Client: My target is an XRE family transcriptional regulator from Leptospira, possibly just one domain of it. Where does my nanobody sit on it?

Target: MDYDPILKSIIQKIRNLRESRDMSQESVAGLEVSLRIYQKIEAGKGMPSLKTLLIIADSLGIHPKELLDVPLLRDRPLKKEFPKRKRQRVLEKKPELPLKKKTTKK

Starting nanobody: QWQLVESGGGLVQAGGSLRLSCTASGFDFDRARMGWYRQTAGNEREWVAFILSTGIPLYADSVKGRFTISRDNAKNTVYLQMNSLKPEDTAVYYCAASIPLEGLYSWGQGTPVTVSS

Predicted starting complex, target first:
């Protein structure tokens, strides 16, 4: 599967937050995620589970919803809640609140 | 100095219950992520449950529905209620604490749990 740009943005946000807090990858991975798994995630070579994202957010001291506040998700209307993959035959499993695209956010 | 002291381990028959306690001192418990891990001889320590500083609990699939983690910030204590115990739950159980922003990571000494068939 090709990682879509949304995941890449989330990973880049995680890296930026870690670096701005002067934290090592080992510190963010904590006791719960192996360093090897964390390093693969930051390198774009591993898909983080929801559990792993919750651990990362907790380590970074942020609410987990902040990890989803990335450009491709912000301000997306709810009416487009399912991805437009109807052209494919295999069903897979496939939308912000308008966020105020500013530097802050919250 | 920060310390973690576990208690509540012991011998119990399959289907029984135990409650582990871990009391913390020397660090800001309210900001800590607390957890329980277990280890059998010859194996790596495995994650069982943890509870975020906000009180949100997460569980390993092998214990979900049977174990409950909770914290009492007023007593600086985290608990693991273990119900419907199975022989495969036999291990040394370790309390763990972390505040990653402060570089704090600590383990307790472990409390043995034996579940007889």
């Amino acid at each position: 599967m090709d990682y879509d740009p949304i995941l890449k943005s989330i990973i880049q946000k995680i890296r930026n937050l870690r670096e701005s807090r002067d934290m090592s990858q080992e510190s963010v991975a904590g006791l719960e995620v192996s360093l090897r798994i964390y390093q693969k995630i930051e390198a774009g070579k591993g898909m983080p589970s929801l559990k792993t994202l919750l651990i990362i957010a907790d380590s970074l001291g942020i609410h987990p919803k902040e990890l989803l506040d990335v450009p491709l998700l912000r301000d997306r209307p709810l009416k487009k809640e399912f991805p437009k993959r109807k052209r494919q035959r295999v069903l897979e499993k496939k939308p912000e609140l308008p966020l105020k695209k500013k530097t802050t956010k919250k | 100095q920060w310390q973690l002291v576990e208690s509540g381990g012991g011998l119990v028959q399959a289907g029984g219950s135990l409650r582990l306690s871990c009391t913390a001192s020397g660090f800001d418990f309210d900001r800590a992520r607390m957890g329980w891990y277990r280890q059998t001889a010859g194996n790596e320590r495995e994650w069982v449950a943890f509870i975020l500083s906000t009180g949100i609990p997460l569980y390993a699939d092998s214990v979900k529905g049977r174990f409950t983690i909770s914290r009492d910030n007023a007593k600086n204590t985290v608990y693991l209620q273990m119900n419907s115990l199975k022989p495969e739950d036999t291990a040394v159980y370790y309390c763990a604490a972390s505040i990653p922003l402060e570089g704090l990571y600590s383990w307790g000494q472990g409390t043995p749990v034996t579940v007889s068939s």

Consultant: It covers target Arg21, Ser27, Lys51, Ile55, Asp58 and Ser59 in helices, and Met23, Gly30, Leu31 and Glu32 in loops. Numbering runs sequentially along each chain, without an antibody scheme, and all mutations are in the nanobody. Every structure and binding effect here is computed rather than measured.

Client: Binder Arg33, in CDR1, forms salt bridges with target Glu32 and Asp58 and hydrogen-bonds to Ser59. Binder Tyr59 grazes target Lys51, while binder Tyr105 meets target Ser27, Gly30 and Leu31. Does Arg33Tyr + Tyr59Asp + Tyr105Trp affect binding at all?

Consultant: Yes, predicted binding weakens greatly, and no reliable pose emerges. Losing the salt bridges is a plausible cause, but any of the three mutations could contribute.

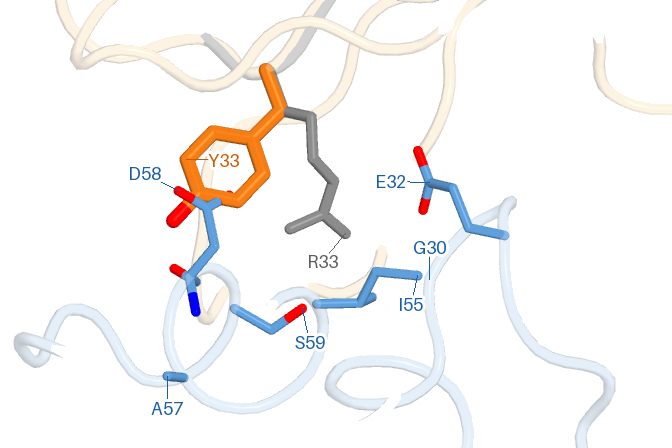
Arg33Tyr overlaid on the earlier pose, with the old side chain gray, the new one orange, and target residues including Glu32, Asp58 and Ser59 blue. Throughout, dashed lines are the polar contacts of just the one model drawn; the description keeps to bonds found in a majority of the models.

Client: Would you expect Arg33Leu + Ala97Val + Pro100Tyr to destabilise the complex? Besides that bridging arginine, it replaces two CDR3 residues: Ala97, without steady contact, and Pro100, against target Ser59.

Consultant: Yes, it is predicted to be much less stable, and cannot be placed confidently. Leucine cannot pair with the target's acids, which may contribute.

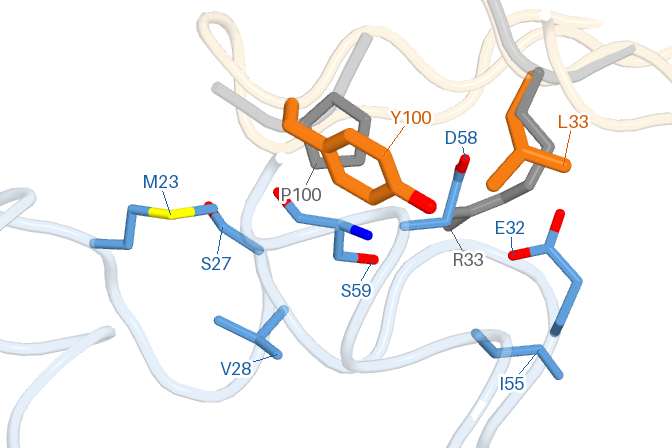
Pro100Tyr + Arg33Leu on the earlier pose, near target Met23, Glu32, Asp58 and Ser59.

Client: In CDR2, Leu52 rests on target Asp58 and Tyr59 grazes target Lys51. CDR3's Leu101 lies against target Arg21 and Met23. What is the expected outcome of Leu52Tyr + Tyr59Pro + Leu101Phe?

Consultant: Greatly diminished binding is predicted. There is no dependable pose, so crowding by the larger rings is only a guess.

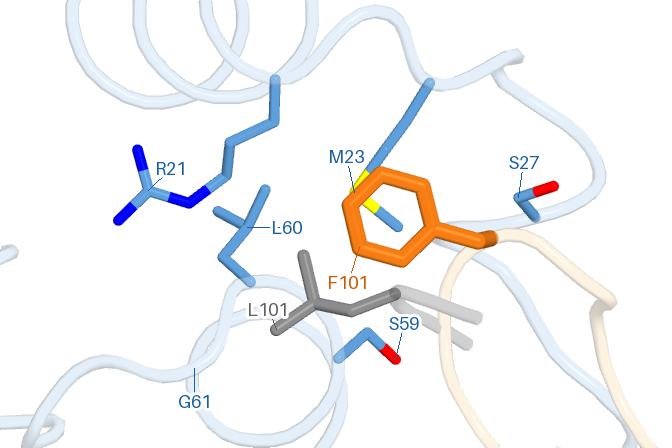
Leu101Phe on the earlier pose, near target Arg21, Met23 and Leu60.

Client: CDR3's Leu104 has no lasting target contact. Is Leu104Lys good or bad for binding?

Consultant: Good, by prediction, making this the best design so far and the base for what follows. Lysine has no steady contact either. Binder Arg33 gains packing against target Asp58, and binder Tyr105 loses its hydrogen bond to target Ser27. These shifts don't clearly explain the gain.

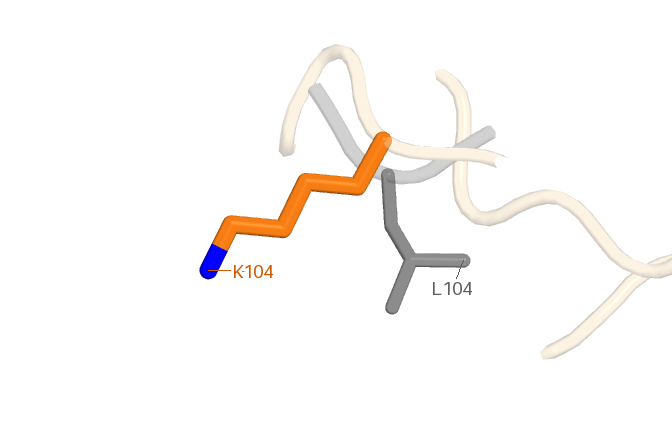
Leu104Lys, with no target residue close enough to draw.

Client: CDR2's Ser53 just brushes target Asp58. Would Ser53Pro count as affinity-maturing?

Consultant: No, predicted affinity erodes sharply, leaving no trustworthy pose. Proline removes the backbone NH and restricts the loop, either of which might matter beside that aspartate.

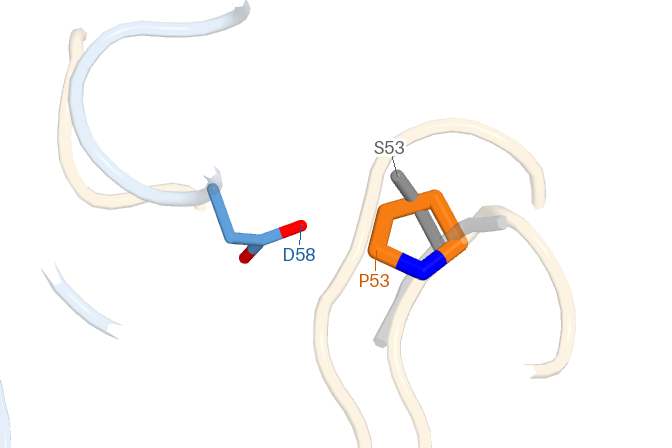
Ser53Pro on the earlier pose, beside target Asp58.

Client: Binder Leu58, in CDR2, now rests on target Leu54. With Leu58Tyr, does the nanobody become less sticky?

Consultant: Yes, it is predicted to be far less sticky, with its placement uncertain. Tyrosine's length or polar hydroxyl may fit poorly against that leucine.

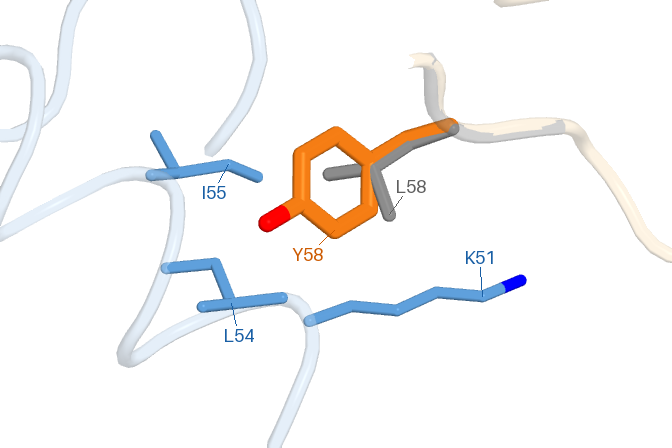
Leu58Tyr on the earlier pose, near target Lys51, Leu54 and Ile55.

Client: Does Leu52His, replacing the leucine against target Asp58, do anything to binding?

Consultant: Yes, it greatly weakens modelled binding. No convincing pose appears, but this spot may prefer an aliphatic side chain to a polar ring.

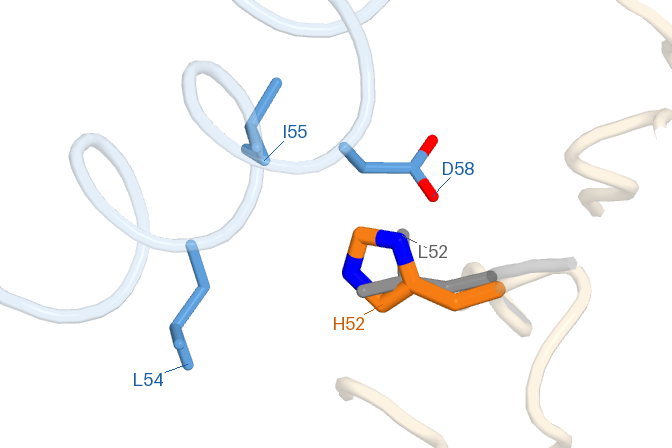
Leu52His on the earlier pose, near target Leu54, Ile55 and Asp58.

Client: Back to the serine brushing target Asp58: would you expect Ser53Thr to destabilise the complex?

Consultant: No, the modelled complex is likely stabilised, and this becomes the best design so far. Threonine packs against target Asp58 and hydrogen-bonds to it through both backbone and side chain. Framework residues Tyr37 and Trp47 gain packing on target Leu31 and Glu32, respectively. The added methyl may hold the hydroxyl facing the carboxylate.

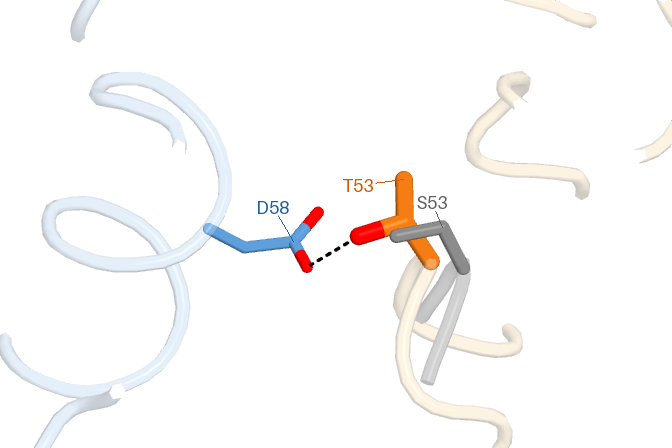
Ser53Thr beside target Asp58.

Client: What should I expect from Arg31Leu + Thr53Phe + Pro100Thr? CDR1's Arg31 has no steady partner, Thr53 has those bonds to target Asp58, and Pro100 touches target Ser59.

Consultant: Predicted binding is much poorer. Binder Phe53 keeps the backbone bond and reaches target Gly61, Thr100 bonds to target Ser59's backbone, and Leu31 stays uninvolved. The missing hydroxyl at 53 may hurt, as may a lost salt bridge between binder Asp61 and target Lys51.

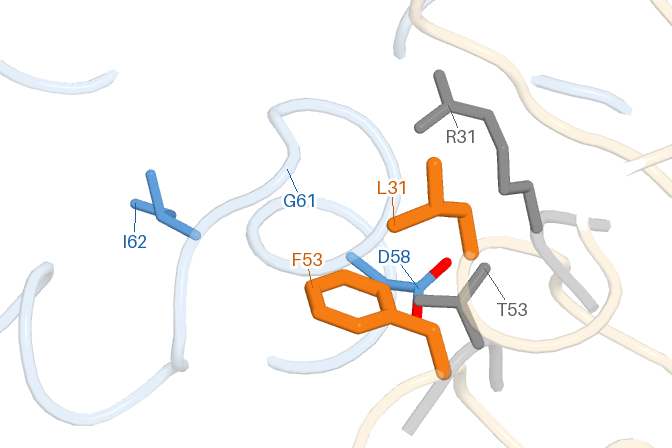
Thr53Phe + Arg31Leu with target Asp58, Gly61 and Ile62.

Client: Binder Leu101 now nestles against target Met23 and Leu60. Good or bad: Leu101Lys?

Consultant: Bad, the prediction says. Lysine only skims target Met23 and Ser59, and binder Tyr37 trades its hydrogen bond to target Glu32 for one to Leu31's backbone. A charged tip probably suits this greasy patch poorly.

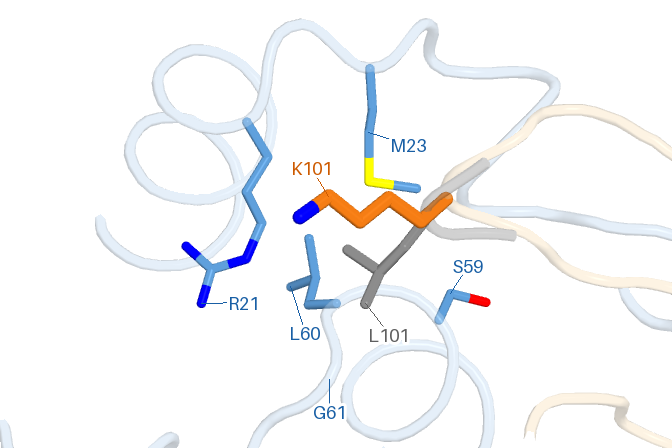
Leu101Lys near target Arg21, Met23, Ser59 and Leu60.

Client: Binder Tyr59 now hydrogen-bonds through its backbone to target Lys51. Would Tyr59Pro alone mature affinity?

Consultant: No, computed affinity declines. That bond survives, but binder Asp61 loses its salt bridge to target Lys51, and binder Tyr37 and Trp47 lose contacts with target Glu32. Proline may subtly change how this face sits.

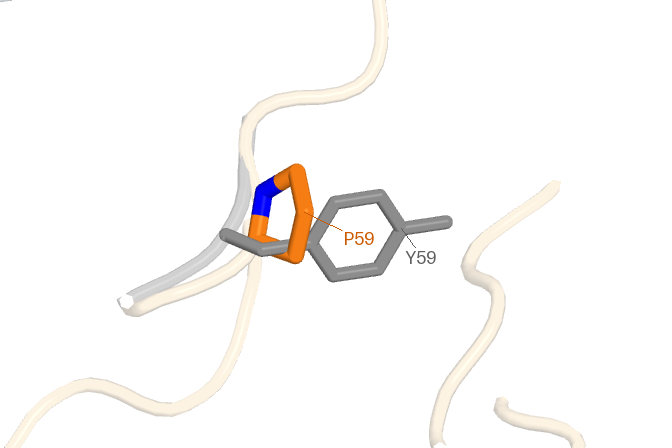
Tyr59Pro, with no target residue near enough to show.

Client: Is Arg33Ser + Tyr59Arg + Tyr105His less sticky? Binder Arg33 currently holds target Glu32, Asp58, Ser59 and Ile55's backbone, while the two tyrosines meet target Lys51 and Leu31, respectively.

Consultant: Yes, far less sticky by prediction, with no settled pose. Serine is short and uncharged, so the lost bridge between the acids is again a suspect.

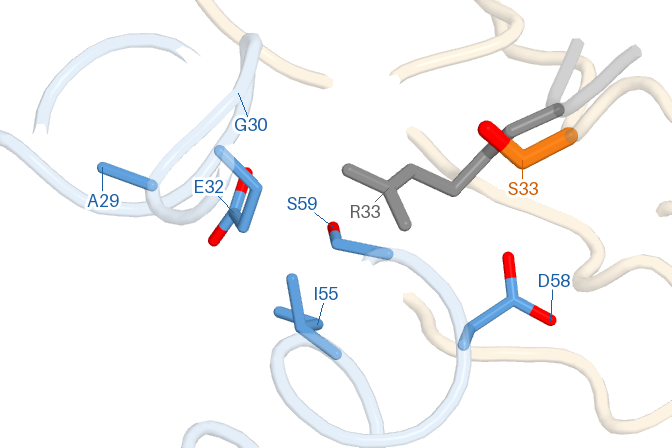
Arg33Ser with target Glu32, Ile55, Asp58 and Ser59.

Client: CDR3's Gly103 hardly reaches target Ser27. Does Gly103Thr change binding at all?

Consultant: Yes, it is predicted to weaken it severely. Threonine hydrogen-bonds to that serine, and binder Ser98 to target Glu32. However, binder Tyr37 and Trp47 lose contacts with that glutamate, and binder Arg33 loses its bond to target Ile55. Glycine may permit a loop shape worth more than the added bonds.

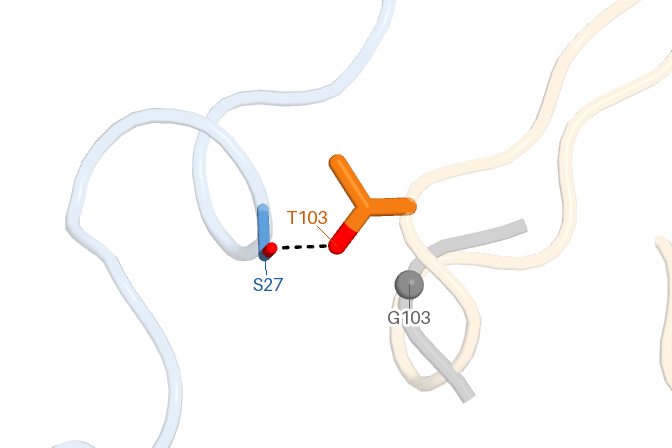
Gly103Thr beside target Ser27.

Client: Would Arg33Lys + Thr53Ile + Leu101Ile destabilise the complex? It replaces the arginine bridging both acids, the threonine on target Asp58, and the leucine on target Met23 and Leu60.

Consultant: Yes, the predicted loss of stability is large. Lysine keeps target Glu32 and Ser59 but misses Asp58, to which binder Ile53 retains only a backbone bond. Binder Ile101 contacts target Arg21 and Met23. A looser hold on the aspartate seems the likeliest cause.

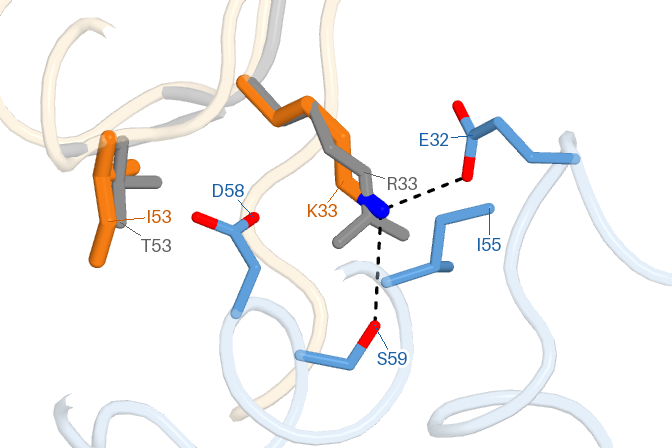
Arg33Lys + Thr53Ile, with the old binder overlaid on the new pose, near target Glu32, Ile55, Asp58 and Ser59.

Client: What is the likely outcome of Thr53Phe + Pro100Thr + Leu101Pro? The first residue holds target Asp58, the second Ser59, and the third Met23 and Leu60.

Consultant: Binding is predicted to be much weaker. The pose shifts: phenylalanine spreads over target Asp58, Gly61 and Ile62, threonine bonds to target Ser59's backbone, and proline touches only target Met23. The wider packing may not repay the lost hydroxyl bond, though the mutations' effects can't be separated.

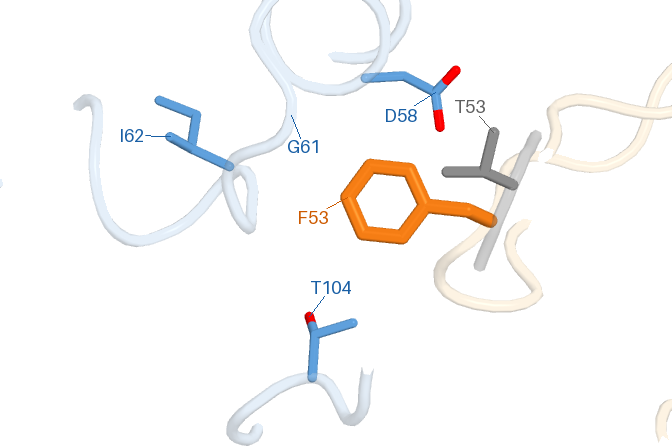
Thr53Phe near target Asp58, Gly61 and Ile62.

Client: Binder Leu58 now only skims target Lys51, Leu54 and Ile55. In CDR3, Ser98 grazes target Leu31, and Leu101 sits on target Met23 and Leu60. Good or bad: Leu58Phe + Ser98Arg + Leu101Val?

Consultant: Good for predicted binding, so all three join the best design so far. Phenylalanine packs against target Lys51 and Leu54. Arginine hydrogen-bonds to target Ser27's backbone and leans on Ser59. Valine touches target Arg21 and makes a backbone-to-backbone hydrogen bond with Ser59. Together these may outweigh the polar links that binder Tyr59 and Asp61 lose to target Lys51, but no single mutation can take the credit.

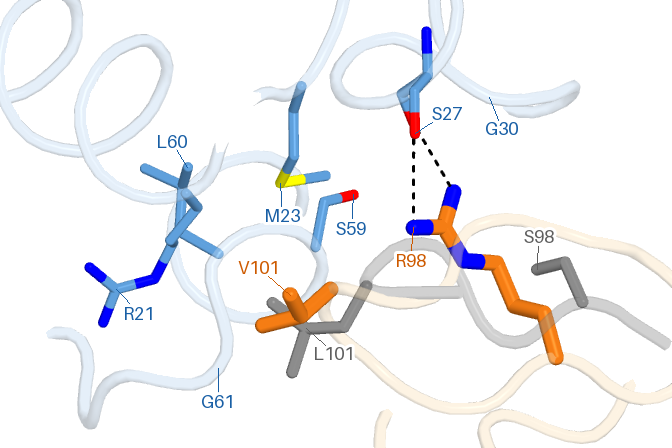
Leu101Val + Ser98Arg near target Arg21, Met23, Ser27 and Ser59.

Client: CDR2's Phe50 lies against target Glu32 and Ile55. Would Phe50Asn be affinity-maturing?

Consultant: No, expected affinity drops steeply. Asparagine hydrogen-bonds to the glutamate but gives up the packing on both residues, suggesting that the ring's broad surface matters more.

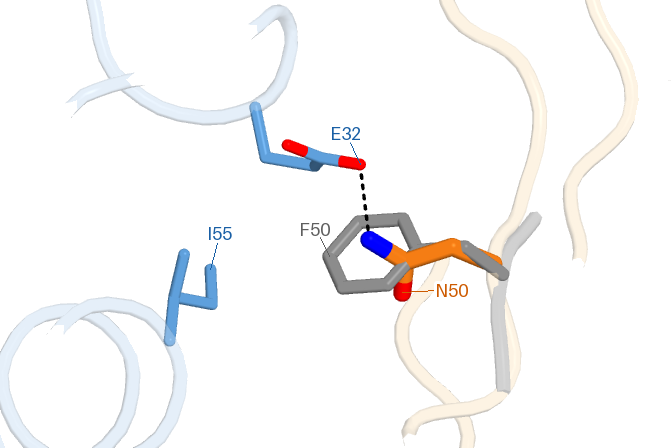
Phe50Asn with target Glu32 and Ile55.

Client: CDR2's Ile56 has no consistent target contact. Does Ile56Leu make the nanobody less sticky?

Consultant: No, it is predicted to be about equally sticky, so isoleucine stays. Leucine merely brushes target Leu54, probably too lightly to matter.

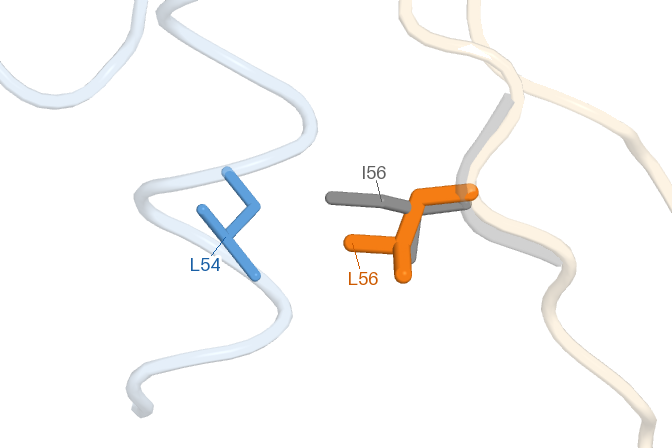
Ile56Leu beside target Leu54.

Client: CDR3's Tyr105 now covers target Gly30, Leu31 and Glu32, hydrogen-bonding to the leucine's backbone and the glutamate. Does Tyr105His alone affect binding?

Consultant: Yes, computed binding weakens. Histidine keeps the packing on target Leu31 and the bond to Glu32 but loses the rest. Its smaller ring probably cannot span this loop.

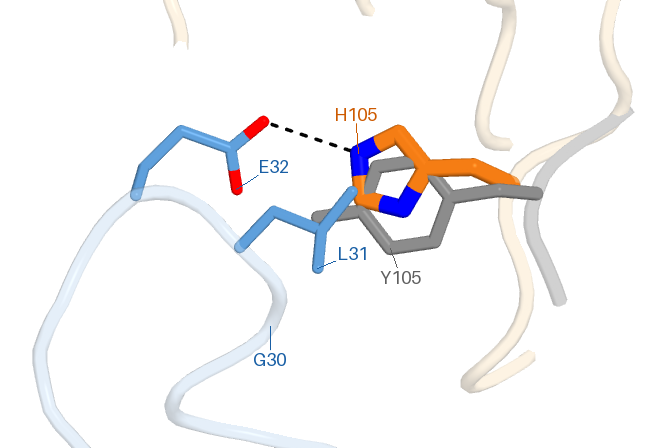
Tyr105His with target Gly30, Leu31 and Glu32.

Client: Which design comes out best overall?

Consultant: The one carrying Ser53Thr + Leu58Phe + Ser98Arg + Leu101Val + Leu104Lys. It is predicted to bind far better than the starting nanobody, with moderate confidence in its modelled interface.

Final nanobody: QWQLVESGGGLVQAGGSLRLSCTASGFDFDRARMGWYRQTAGNEREWVAFILTTGIPFYADSVKGRFTISRDNAKNTVYLQMNSLKPEDTAVYYCAARIPVEGKYSWGQGTPVTVSS

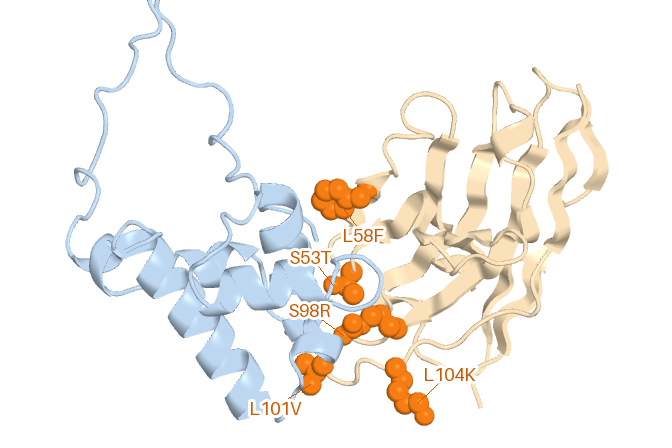
The whole final complex, with the target pale blue, the binder pale orange, and side chains that differ from the start as orange spheres.

Client: So what does this target want from a binder?

Consultant: The predictions favor engaging both target Glu32 and Asp58. Binder Arg33 spans them, and every variant replacing it fares far worse, though always alongside other mutations. Binder Thr53 offers the aspartate a small hydroxyl-bearing side chain, while binder Tyr37 and Tyr105 hydrogen-bond to the glutamate.

Around that polar centre, they favor aromatic and aliphatic packing: binder Trp47, Phe50, Leu52 and Phe58 along the target helix bearing Lys51, Leu54 and Ile55, and binder Tyr37, Tyr105 and Trp107 around target Leu31. Binder Arg98 and Val101 add bonds to the target's backbone, but are supported only as a set with Phe58. Binder Lys104 is favored for reasons the contacts leave unclear.

On the nanobody, the predictions argue against proline at 53 or 59, asparagine at 50, histidine at 52 or 105, tyrosine at 58, lysine at 101, and threonine in place of Gly103. They also disfavor adding a hydrogen bond at the cost of the packing around target Glu32 and Ile55.